The target is a TIGR03643 family protein from Bacteria; the chain modelled may be one domain of it. The binder is a nanobody (VHH), and both chains are numbered sequentially as shown.

Target sequence: MVEKKNLKEFEISEIIEMALSDHVSFSQIESQYGLSDKQVKQLMRENLKPSSYKNWRTRVRKFGDRRQSYK

Starting nanobody sequence: QVQLVESGGGSVQAGGSLRLSCAASGSISSIKSMAWFRQAPGKGREGVAVISSSTYYADAVKGRFTISQDNAKNTLYLQMNSLKPEDTAMYYCAAAKHPVLRRGFGNPDLYYYWGQGTQVTVSS

This is the structural model for those sequences.
Amino acid sequence: MVEKKNLKEFEISEIIEMALSDHVSFSQIESQYGLSDKQVKQLMRENLKPSSYKNWRTRVRKFGDRRQSYK
Amino acid sequence: QVQLVESGGGSVQAGGSLRLSCAASGSISSIKSMAWFRQAPGKGREGVAVISSSTYYADAVKGRFTISQDNAKNTLYLQMNSLKPEDTAMYYCAAAKHPVLRRGFGNPDLYYYWGQGTQVTVSS
């Protein structure tokens, strides 16, 4: 389990944009920044409008055209 | 809570100019980026310009539009020169809680707060 880290402001911005991308997995974010799925979700909840966060969570969980193997 | 209120929209002939304003109020210390978006009928919402750690513009408006900010008044501006009929749209002020990066600035999902919009109409 990866401990929560102090992130620089530009790193927060990069993580948010990676997480919104359909081409970047949670595994890739963990590999680059050491954040767990839970930590990424918390960061997104804090920075996205509630409706955008909800839509993002739905996309991450569902079988989309391009993301059928994620969990 | 932050409220954003746009003003300065209107009708103008091609080649003309308009200046849009967006007044921010409330917990404005949480704002790290501010942007203008626009939406033409039947189209998606499009990023126009952002002030973040740097300033970025959509290619379609570079050299014609200037985004600026007056920190004393907590007001964002968009100076629009050499207006074209293609610039006709509802213009929205938006704000993010993080510094928005160049590649992502046109993604509406990055922006937490939104105004209600001001209409800009450019006739031939």
């Amino acid at each position: 389990m990866v401990e929560k880290k102090n992130l620089k402001e530009f790193e927060i911005s990069e993580i948010i944009e990676m997480a919104l991308s359909d081409h970047v997995s949670f595994s890739q974010i963990e590999s680059q920044y050491g954040l767990s799925d839970k930590q990424v979700k918390q960061l997104m909840r804090e920075n996205l409008k509630p409706s955008s966060y909800k839509n993002w969570r739905t996309r991450v969980r569902k079988f989309g055209d391009r993301r059928q193997s994620y969990k | 809570q932050v409220q954003l209120v746009e003003s300065g929209g209107g009708s103008v002939q091609a080649g003309g100019s308009l200046r849009l304003s967006c007044a921010a109020s409330g917990s404005i210390s949480s704002i790290k980026s501010m942007a203008w978006f626009r939406q033409a009928p039947g189209k998606g919402r499009e990023g126009v310009a952002v002030i973040s750690s740097s300033t970025y513009y959509a290619d379609a408006v570079k050299g014609r539009f200037t985004i600026s900010q007056d920190n004393a008044k907590n007001t964002l501006y968009l100076q629009m020169n050499s207006l074209k009929p293609e610039d006709t749209a509802m213009y929205y002020c938006a704000a993010a809680k993080h510094p928005v990066l160049r590649r992502g600035f046109g993604n509406p999902d990055l922006y937490y707060y939104w105004g209600q919009g001001t209409q800009v109409t450019v006739s031939s």

All structures here are computational models, and every verdict on binding comes from those models and their interface scores, not from measurement.

The starting design sits against two neighbouring parts of the target: a helix carrying E9, S13, I16, E17 and L20, and the stretch from L48 to S52. In CDR1, binder K32 forms a salt bridge with target E9. The remaining contacts come from CDR3. Its first half (H98, P99, L101) lies along the helix, while D109 and Y112 reach S52 and the L48–P50 stretch, and L110 rests on E17 and L20. Each candidate below is compared with the parent sequence, meaning the best design up to that point.

### Candidate 1

The substitutions are K32→H in CDR1, with P99→A and L101→M in CDR3. In the parent sequence, K32 pairs with E9; P99 rests on E9 and its backbone hydrogen-bonds to S13; L101 covers S13, E14 and E17, with a backbone hydrogen bond to E17.

Relative to the parent sequence, predicted binding deteriorates sharply, and the starting design stays the parent. The model finds no dependable placement, so the new contacts cannot be read. One plausible factor is that histidine is less reliably positive than lysine beside the acidic E9.

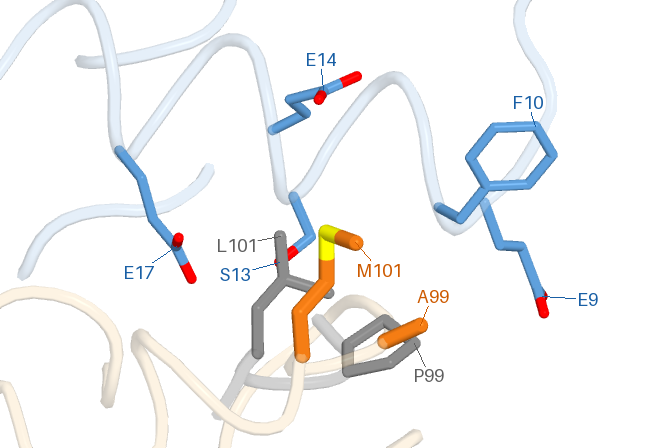
Close-up of L101→M and P99→A near target residues E9, S13, E14 and E17, with the old side chains in gray, the new ones in orange and the target in blue. Only one of the repeated predictions is pictured each time, with dashes for its possible hydrogen bonds; some don't hold up in repeat predictions, and the text doesn't count them.

### Candidate 2

Four CDR3 substitutions come together: H98→F, R103→S, L110→V and Y112→W. H98 lies on S13 and I16, R103 has no steady target contact, L110 covers E17 and L20, and Y112 covers L48, K49 and P50.

Predicted affinity for the target after this set is improved, and all four substitutions are carried forward. F98 and W112 now both reach N47 while keeping their earlier contacts, S103 hydrogen-bonds to E17, and the backbone of G104 does the same. V110 keeps only marginal contact with L20 and L48. The broader aromatic surface probably helps, though the set does not separate the contributions.

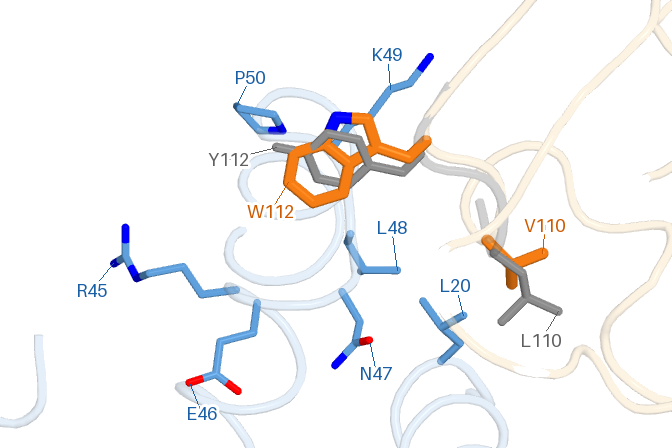
Close-up of Y112→W and L110→V beside target residues L20, N47, L48, K49 and P50.

### Candidate 3

The substitutions are L101→Y, V110→Y and Y111→G. L101 now also touches F10, besides S13, E14 and E17, and keeps its backbone bond to E17. V110 grazes L20 and L48, and Y111 grazes K49.

The annotation for this set is strongly affinity-reducing, as predicted; the parent sequence is retained. No reliable pose emerges. Tyrosine is larger than leucine and carries a polar hydroxyl, so it may fit poorly at position 101.

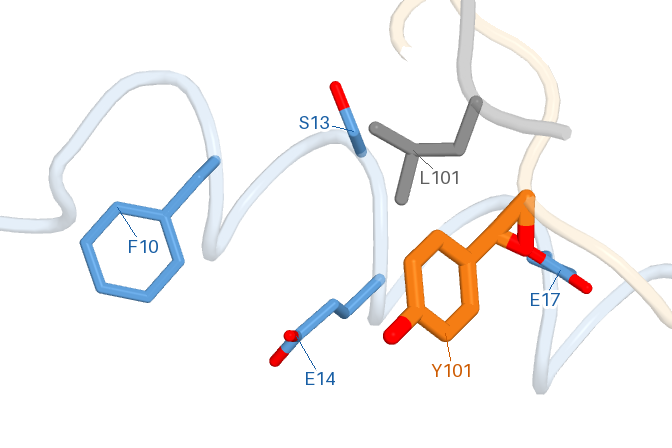
Close-up of L101→Y facing target residues F10, S13, E14 and E17.

### Candidate 4

P99→N, D109→Y and W112→T are combined. P99 touches E9 and holds S13 through its backbone; D109 contacts S52, including by a hydrogen bond; W112 spreads over N47, L48, K49 and P50.

As I read the prediction, this set is a large loss for binding, and nothing is carried forward. The modelled interface is too uncertain to assign contacts. Threonine offers far less surface than tryptophan, which may contribute.

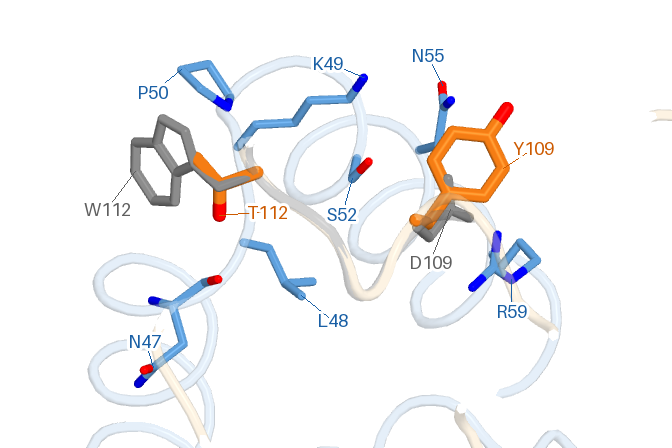
Close-up of W112→T and D109→Y, laid onto the earlier design's pose, near target residues N47, L48, K49, P50 and S52.

### Candidate 5

The substitutions are P99→L, L101→I and Y111→I. The parent residues are those already described: P99 at E9 and S13, L101 along F10, S13, E14 and E17, and Y111 at the edge of K49.

Relative to the parent sequence, predicted binding deteriorates sharply, so the parent stands. The new side chains cannot be placed with confidence. Isoleucine matches leucine in size but branches closer to the backbone, so a mismatch in shape at 101 is possible.

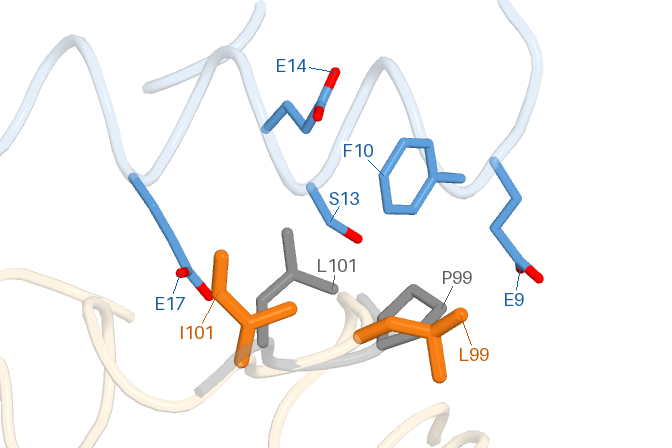
Close-up of L101→I and P99→L, laid onto the earlier design's pose, near target residues E9, F10, S13, E14 and E17.

### Candidate 6

P99→D, S103→P and G104→D change the helix-facing part of CDR3. P99 touches E9 and bonds to S13 through its backbone, S103 hydrogen-bonds to E17, and G104 does so through its backbone.

Predicted affinity after this set is improved, and all three substitutions are carried forward. D99 keeps the backbone bond to S13, while P103 and D104 lie against E17. Elsewhere, D109 gains hydrogen bonds to N55 and, through its backbone, to S52; F98 loses S13, and L101 loses its backbone bond to E17. The gains at D109 may help, but the contacts do not fully explain the result, since D104 sets one acid beside another.

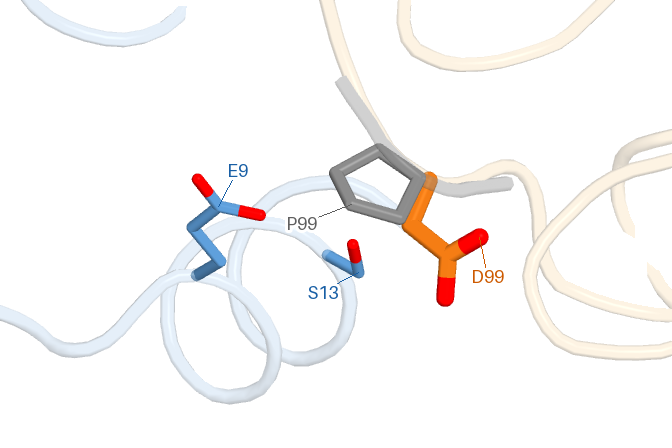
Close-up of P99→D near target residues E9 and S13.

### Candidate 7

D99→H, L101→I and Y111→N are introduced. D99 bonds to S13 through its backbone, L101 lies over S13, E14 and E17, and Y111 makes only slight contact with K49.

The annotation is again strongly affinity-reducing by prediction, and the parent sequence is unchanged. The model does not settle on a trustworthy pose. Isoleucine's different shape at 101 may again matter, but the accompanying substitutions prevent a firm assignment.

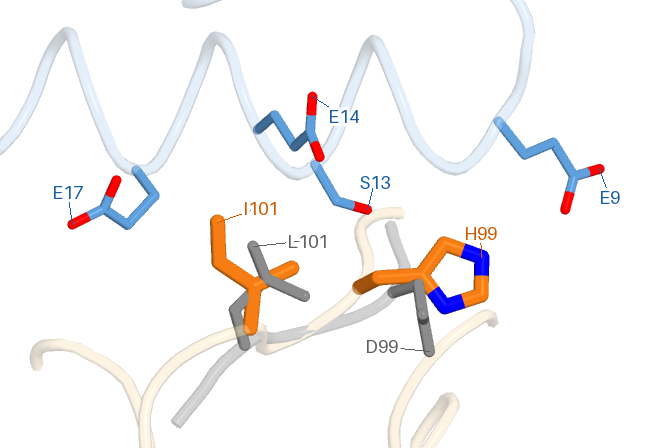
Close-up of L101→I and D99→H, laid onto the earlier design's pose, near target residues E9, S13, E14 and E17.

### Candidate 8

The set is F98→L, L101→F, P103→Y and D104→G. F98 covers I16 and N47, L101 covers S13, E14 and E17, and both P103 and D104 rest on E17.

To my reading, this is a large predicted loss for binding; none of the set is kept. Contacts are unresolved. Larger aromatic rings at 101 and 103 may crowd the surface around E17.

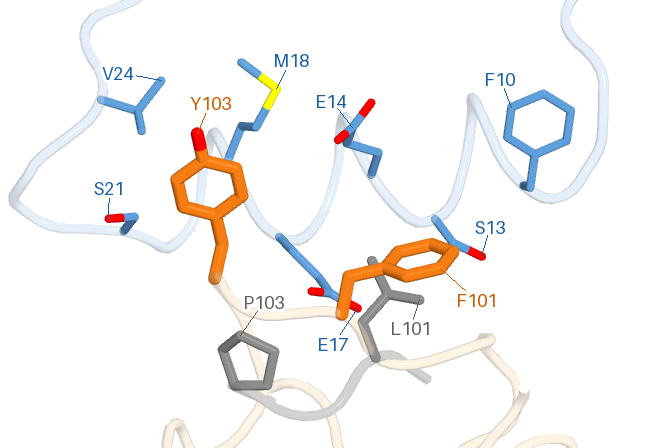
Close-up of L101→F and P103→Y near target residues F10, S13, E14, E17 and S21.

### Candidate 9

D99→S, V110→H and W112→R are combined. D99 supplies the backbone bond to S13, V110 lightly touches L20, N47 and L48, and W112 covers N47, L48 and K49.

Relative to the parent sequence, predicted binding deteriorates sharply, and the parent is retained. No contact can be assigned reliably. Arginine replaces an aromatic surface with a positive charge near the target's own K49, a likely handicap.

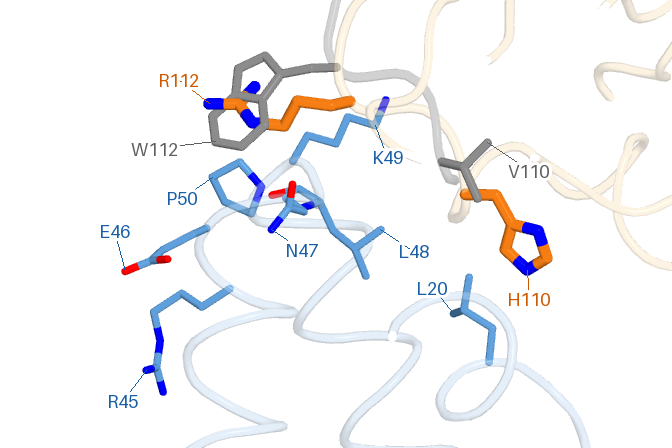
Close-up of W112→R and V110→H near target residues L20, R45, N47, L48 and K49.

### Candidate 10

The substitutions are D99→Y, D104→E, D109→N and Y111→L. D99 bonds to S13 through its backbone, D104 lies on E17, D109 hydrogen-bonds to S52 and N55, and Y111 skims K49.

Predicted affinity after this set is greatly reduced, so the parent sequence stays. The pose is not dependable. Asparagine lacks aspartate's charge but can still hydrogen-bond, so the cause remains open.

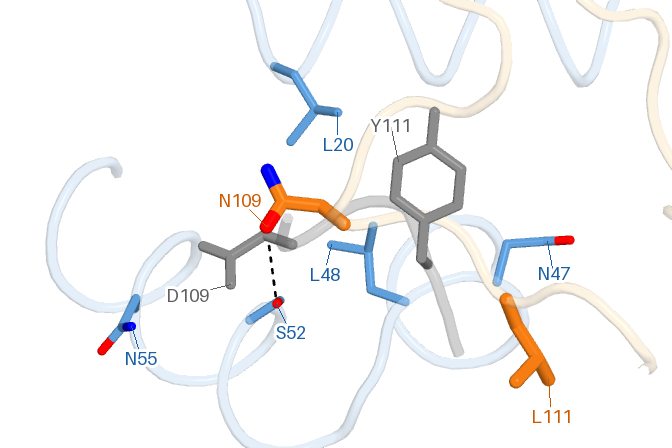
Close-up of D109→N and Y111→L near target residues L20, N47, L48, S52 and N55.

### Candidate 11

F98→H, V110→W and Y111→W are tested together. F98 rests on I16 and N47, V110 has slight contact with L20, N47 and L48, and Y111 has little beyond K49.

The predicted annotation is strongly affinity-reducing, and nothing is carried forward. The model leaves the interface undefined. Tryptophan is much larger than valine, so crowding at 110 is one possibility.

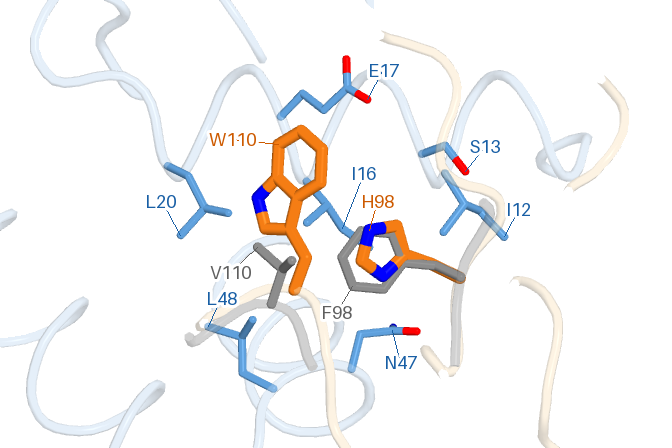
Close-up of F98→H and V110→W near target residues I16, L20, N47 and L48.

### Candidate 12

The set is D99→G, L101→V and P103→V. D99 bonds to S13 through its backbone, L101 spans S13, E14 and E17, and P103 touches E17.

I read this as a large predicted loss for binding, and the parent stands. Here the contacts are visible: G99 keeps the backbone bond and V103 still meets E17, but V101 reaches only E17, and D109 loses N55. Valine's shorter side chain plausibly accounts for the lost coverage at 101.

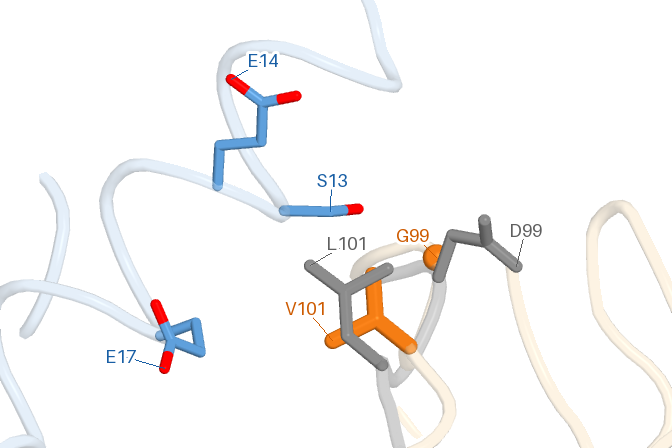
Close-up of L101→V and D99→G near target residues S13, E14 and E17.

### Candidate 13

F98→H and D99→P restore the starting residues, while P103→R restores the starting arginine. F98 lies on I16 and N47, D99 bonds to S13 through its backbone, and P103 rests on E17.

Relative to the parent sequence, predicted binding deteriorates sharply; the reversions are not kept. H98 returns to S13 and I16 without N47, P99 regains E9 while keeping the S13 bond, and R103 touches E17. D109 loses its backbone bond to S52 and its bond to N55. D104 also sits close to E17, where like charges may repel.

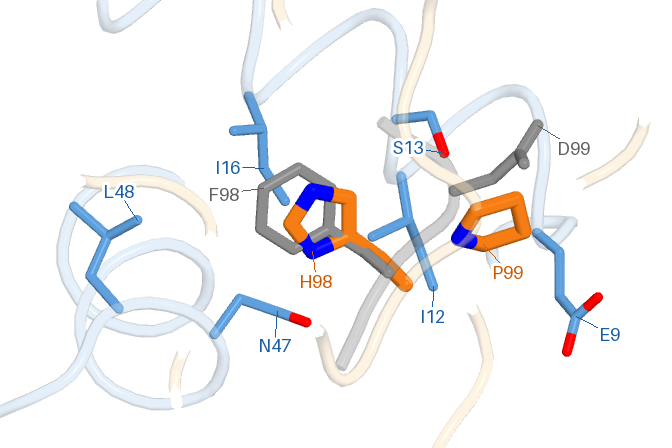
Close-up of F98→H and D99→P near target residues E9, S13, I16 and N47.

### Candidate 14

F98→V, L101→I and V110→I exchange nonpolar residues for other nonpolar ones. F98 covers I16 and N47, L101 covers S13, E14 and E17, and V110 marginally meets L20, N47 and L48.

Predicted affinity after this set is greatly reduced, and the parent remains. The new arrangement is unresolved. Valine lacks phenylalanine's broad aromatic face, which may weaken position 98.

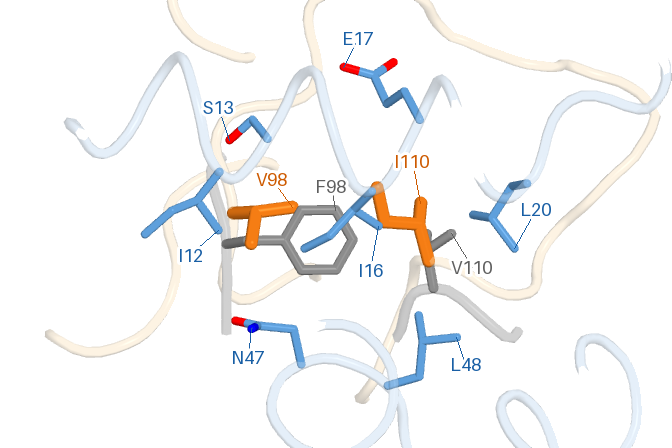
Close-up of F98→V and V110→I near target residues I16, L20, N47 and L48.

### Candidate 15

The substitutions are F98→M, D99→E, D104→K and W112→D. F98 rests on I16 and N47, D99 bonds to S13 through its backbone, D104 meets E17, and W112 covers N47, L48 and K49.

The annotation is strongly affinity-reducing by prediction, and none of the set is retained. The binder adopts a different pose: M98 lightly touches Q28 and Q32, E99 meets V24 and bonds to Q32 through its backbone, K104 meets Q32, and D112 has no steady contact. Replacing tryptophan with a small charged residue may help dislodge the original arrangement.

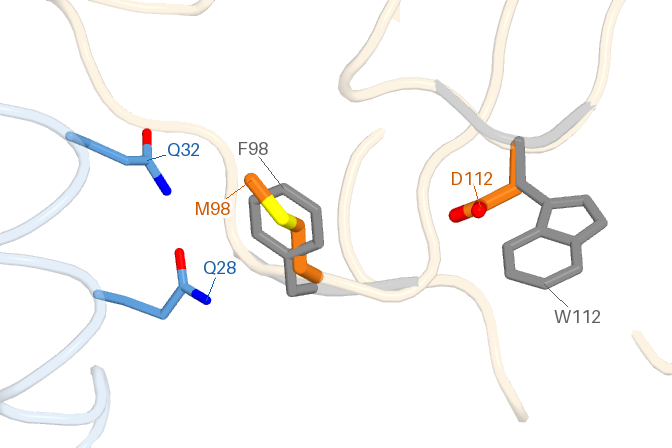
Close-up of F98→M and W112→D near target residues Q28 and Q32, with the old binder laid onto the new pose.

### Candidate 16

D99→A, P103→S and D104→M are introduced. D99 contributes its backbone bond to S13, while P103 and D104 both lie against E17.

As I see it, this set is a predicted gain for binding, and all three substitutions are carried forward. A99 preserves the backbone bond, S103 hydrogen-bonds to E17, and M104 still covers E17. Removing an acid from beside E17 probably eases repulsion, although the set does not isolate that effect.

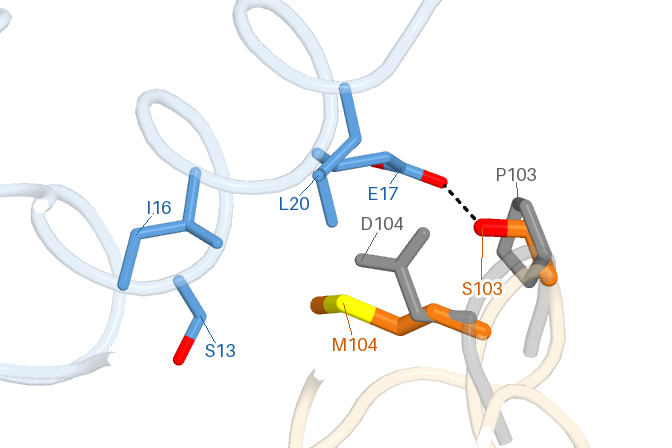
Close-up of D104→M and P103→S near target residues S13, I16, E17 and L20.

### Candidate 17

The substitutions are F98→S, M104→N and W112→Y. F98 covers I16 and N47, M104 covers E17, and W112 spans N47, L48, K49 and P50.

Relative to the parent sequence, predicted binding deteriorates sharply, leaving the parent in place. No credible set of contacts emerges. Serine is small and polar, a poor substitute for phenylalanine's nonpolar surface.

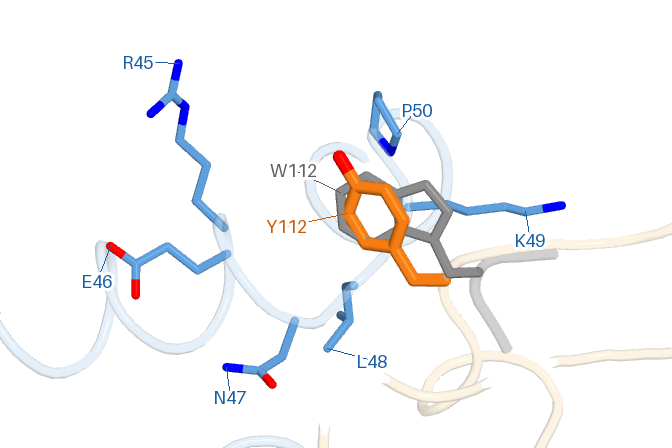
Close-up of W112→Y near target residues N47, L48, K49 and P50.

### Candidate 18

K97→R, A99→S, L101→N and W112→I are combined. K97 has slight contact with E46 and N47, A99 bonds to S13 through its backbone, L101 covers S13, E14 and E17, and W112 spans N47 to P50.

Predicted affinity after this set is greatly reduced, and the substitutions are dropped. R97 hydrogen-bonds to the backbone of E46, S99 keeps the S13 bond, and M104 gains S13. However, N101 retains only a hydrogen bond to E17, I112 reaches only L48 and K49, and D109 loses its backbone bond to S52. Lost nonpolar coverage at 101 and 112 is the likeliest explanation.

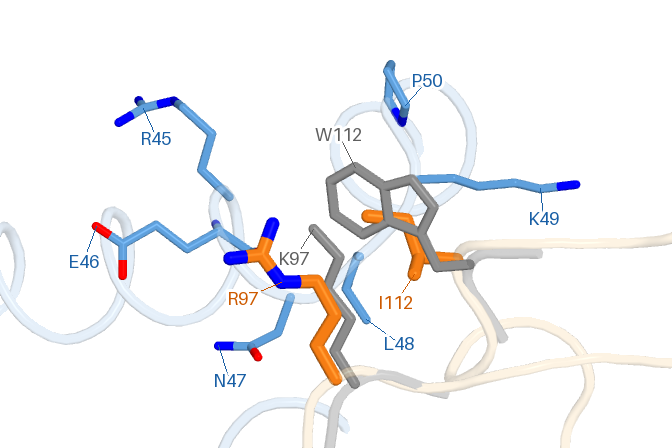
Close-up of W112→I and K97→R near target residues R45, E46, N47, L48, K49 and P50.

### Final design and what the target favors

The overall best is candidate 16, predicted to bind far better than the starting design.

Final nanobody sequence: QVQLVESGGGSVQAGGSLRLSCAASGSISSIKSMAWFRQAPGKGREGVAVISSSTYYADAVKGRFTISQDNAKNTLYLQMNSLKPEDTAMYYCAAAKFAVLRSMFGNPDVYWYWGQGTQVTVSS

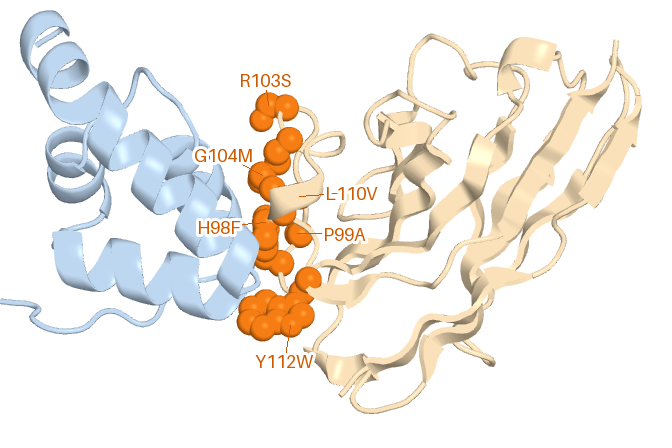
The whole final complex, with the target in pale blue, the binder in pale orange and the side chains that differ from the start as orange spheres.

The predictions favor a CDR3 that covers the target's S13–E17 helix face and also grips N47–N55. Position 101 favors leucine: every replacement tried there falls in a losing set, whether larger, shorter, polar or differently branched. Position 98 favors phenylalanine against I16 and N47, and position 112 favors tryptophan across N47–P50; smaller, polar or charged replacements are best avoided at both. D109 is worth keeping for S52 and N55. These preferences remain provisional, because substitutions were always tested together.

Position 99 matters mainly through its backbone bond to S13, which survives several side chains; alanine serves in the final design. Near E17, serine at 103 and methionine at 104 are favored, and an acid at 104 appears tolerable rather than ideal. Valine at 110 and tyrosine at 111 make little contact, yet no set replacing them improves on its parent, so they are best left alone. K32 pairs with E9 at the start but is not among the final design's main contacts, so its value is unsettled.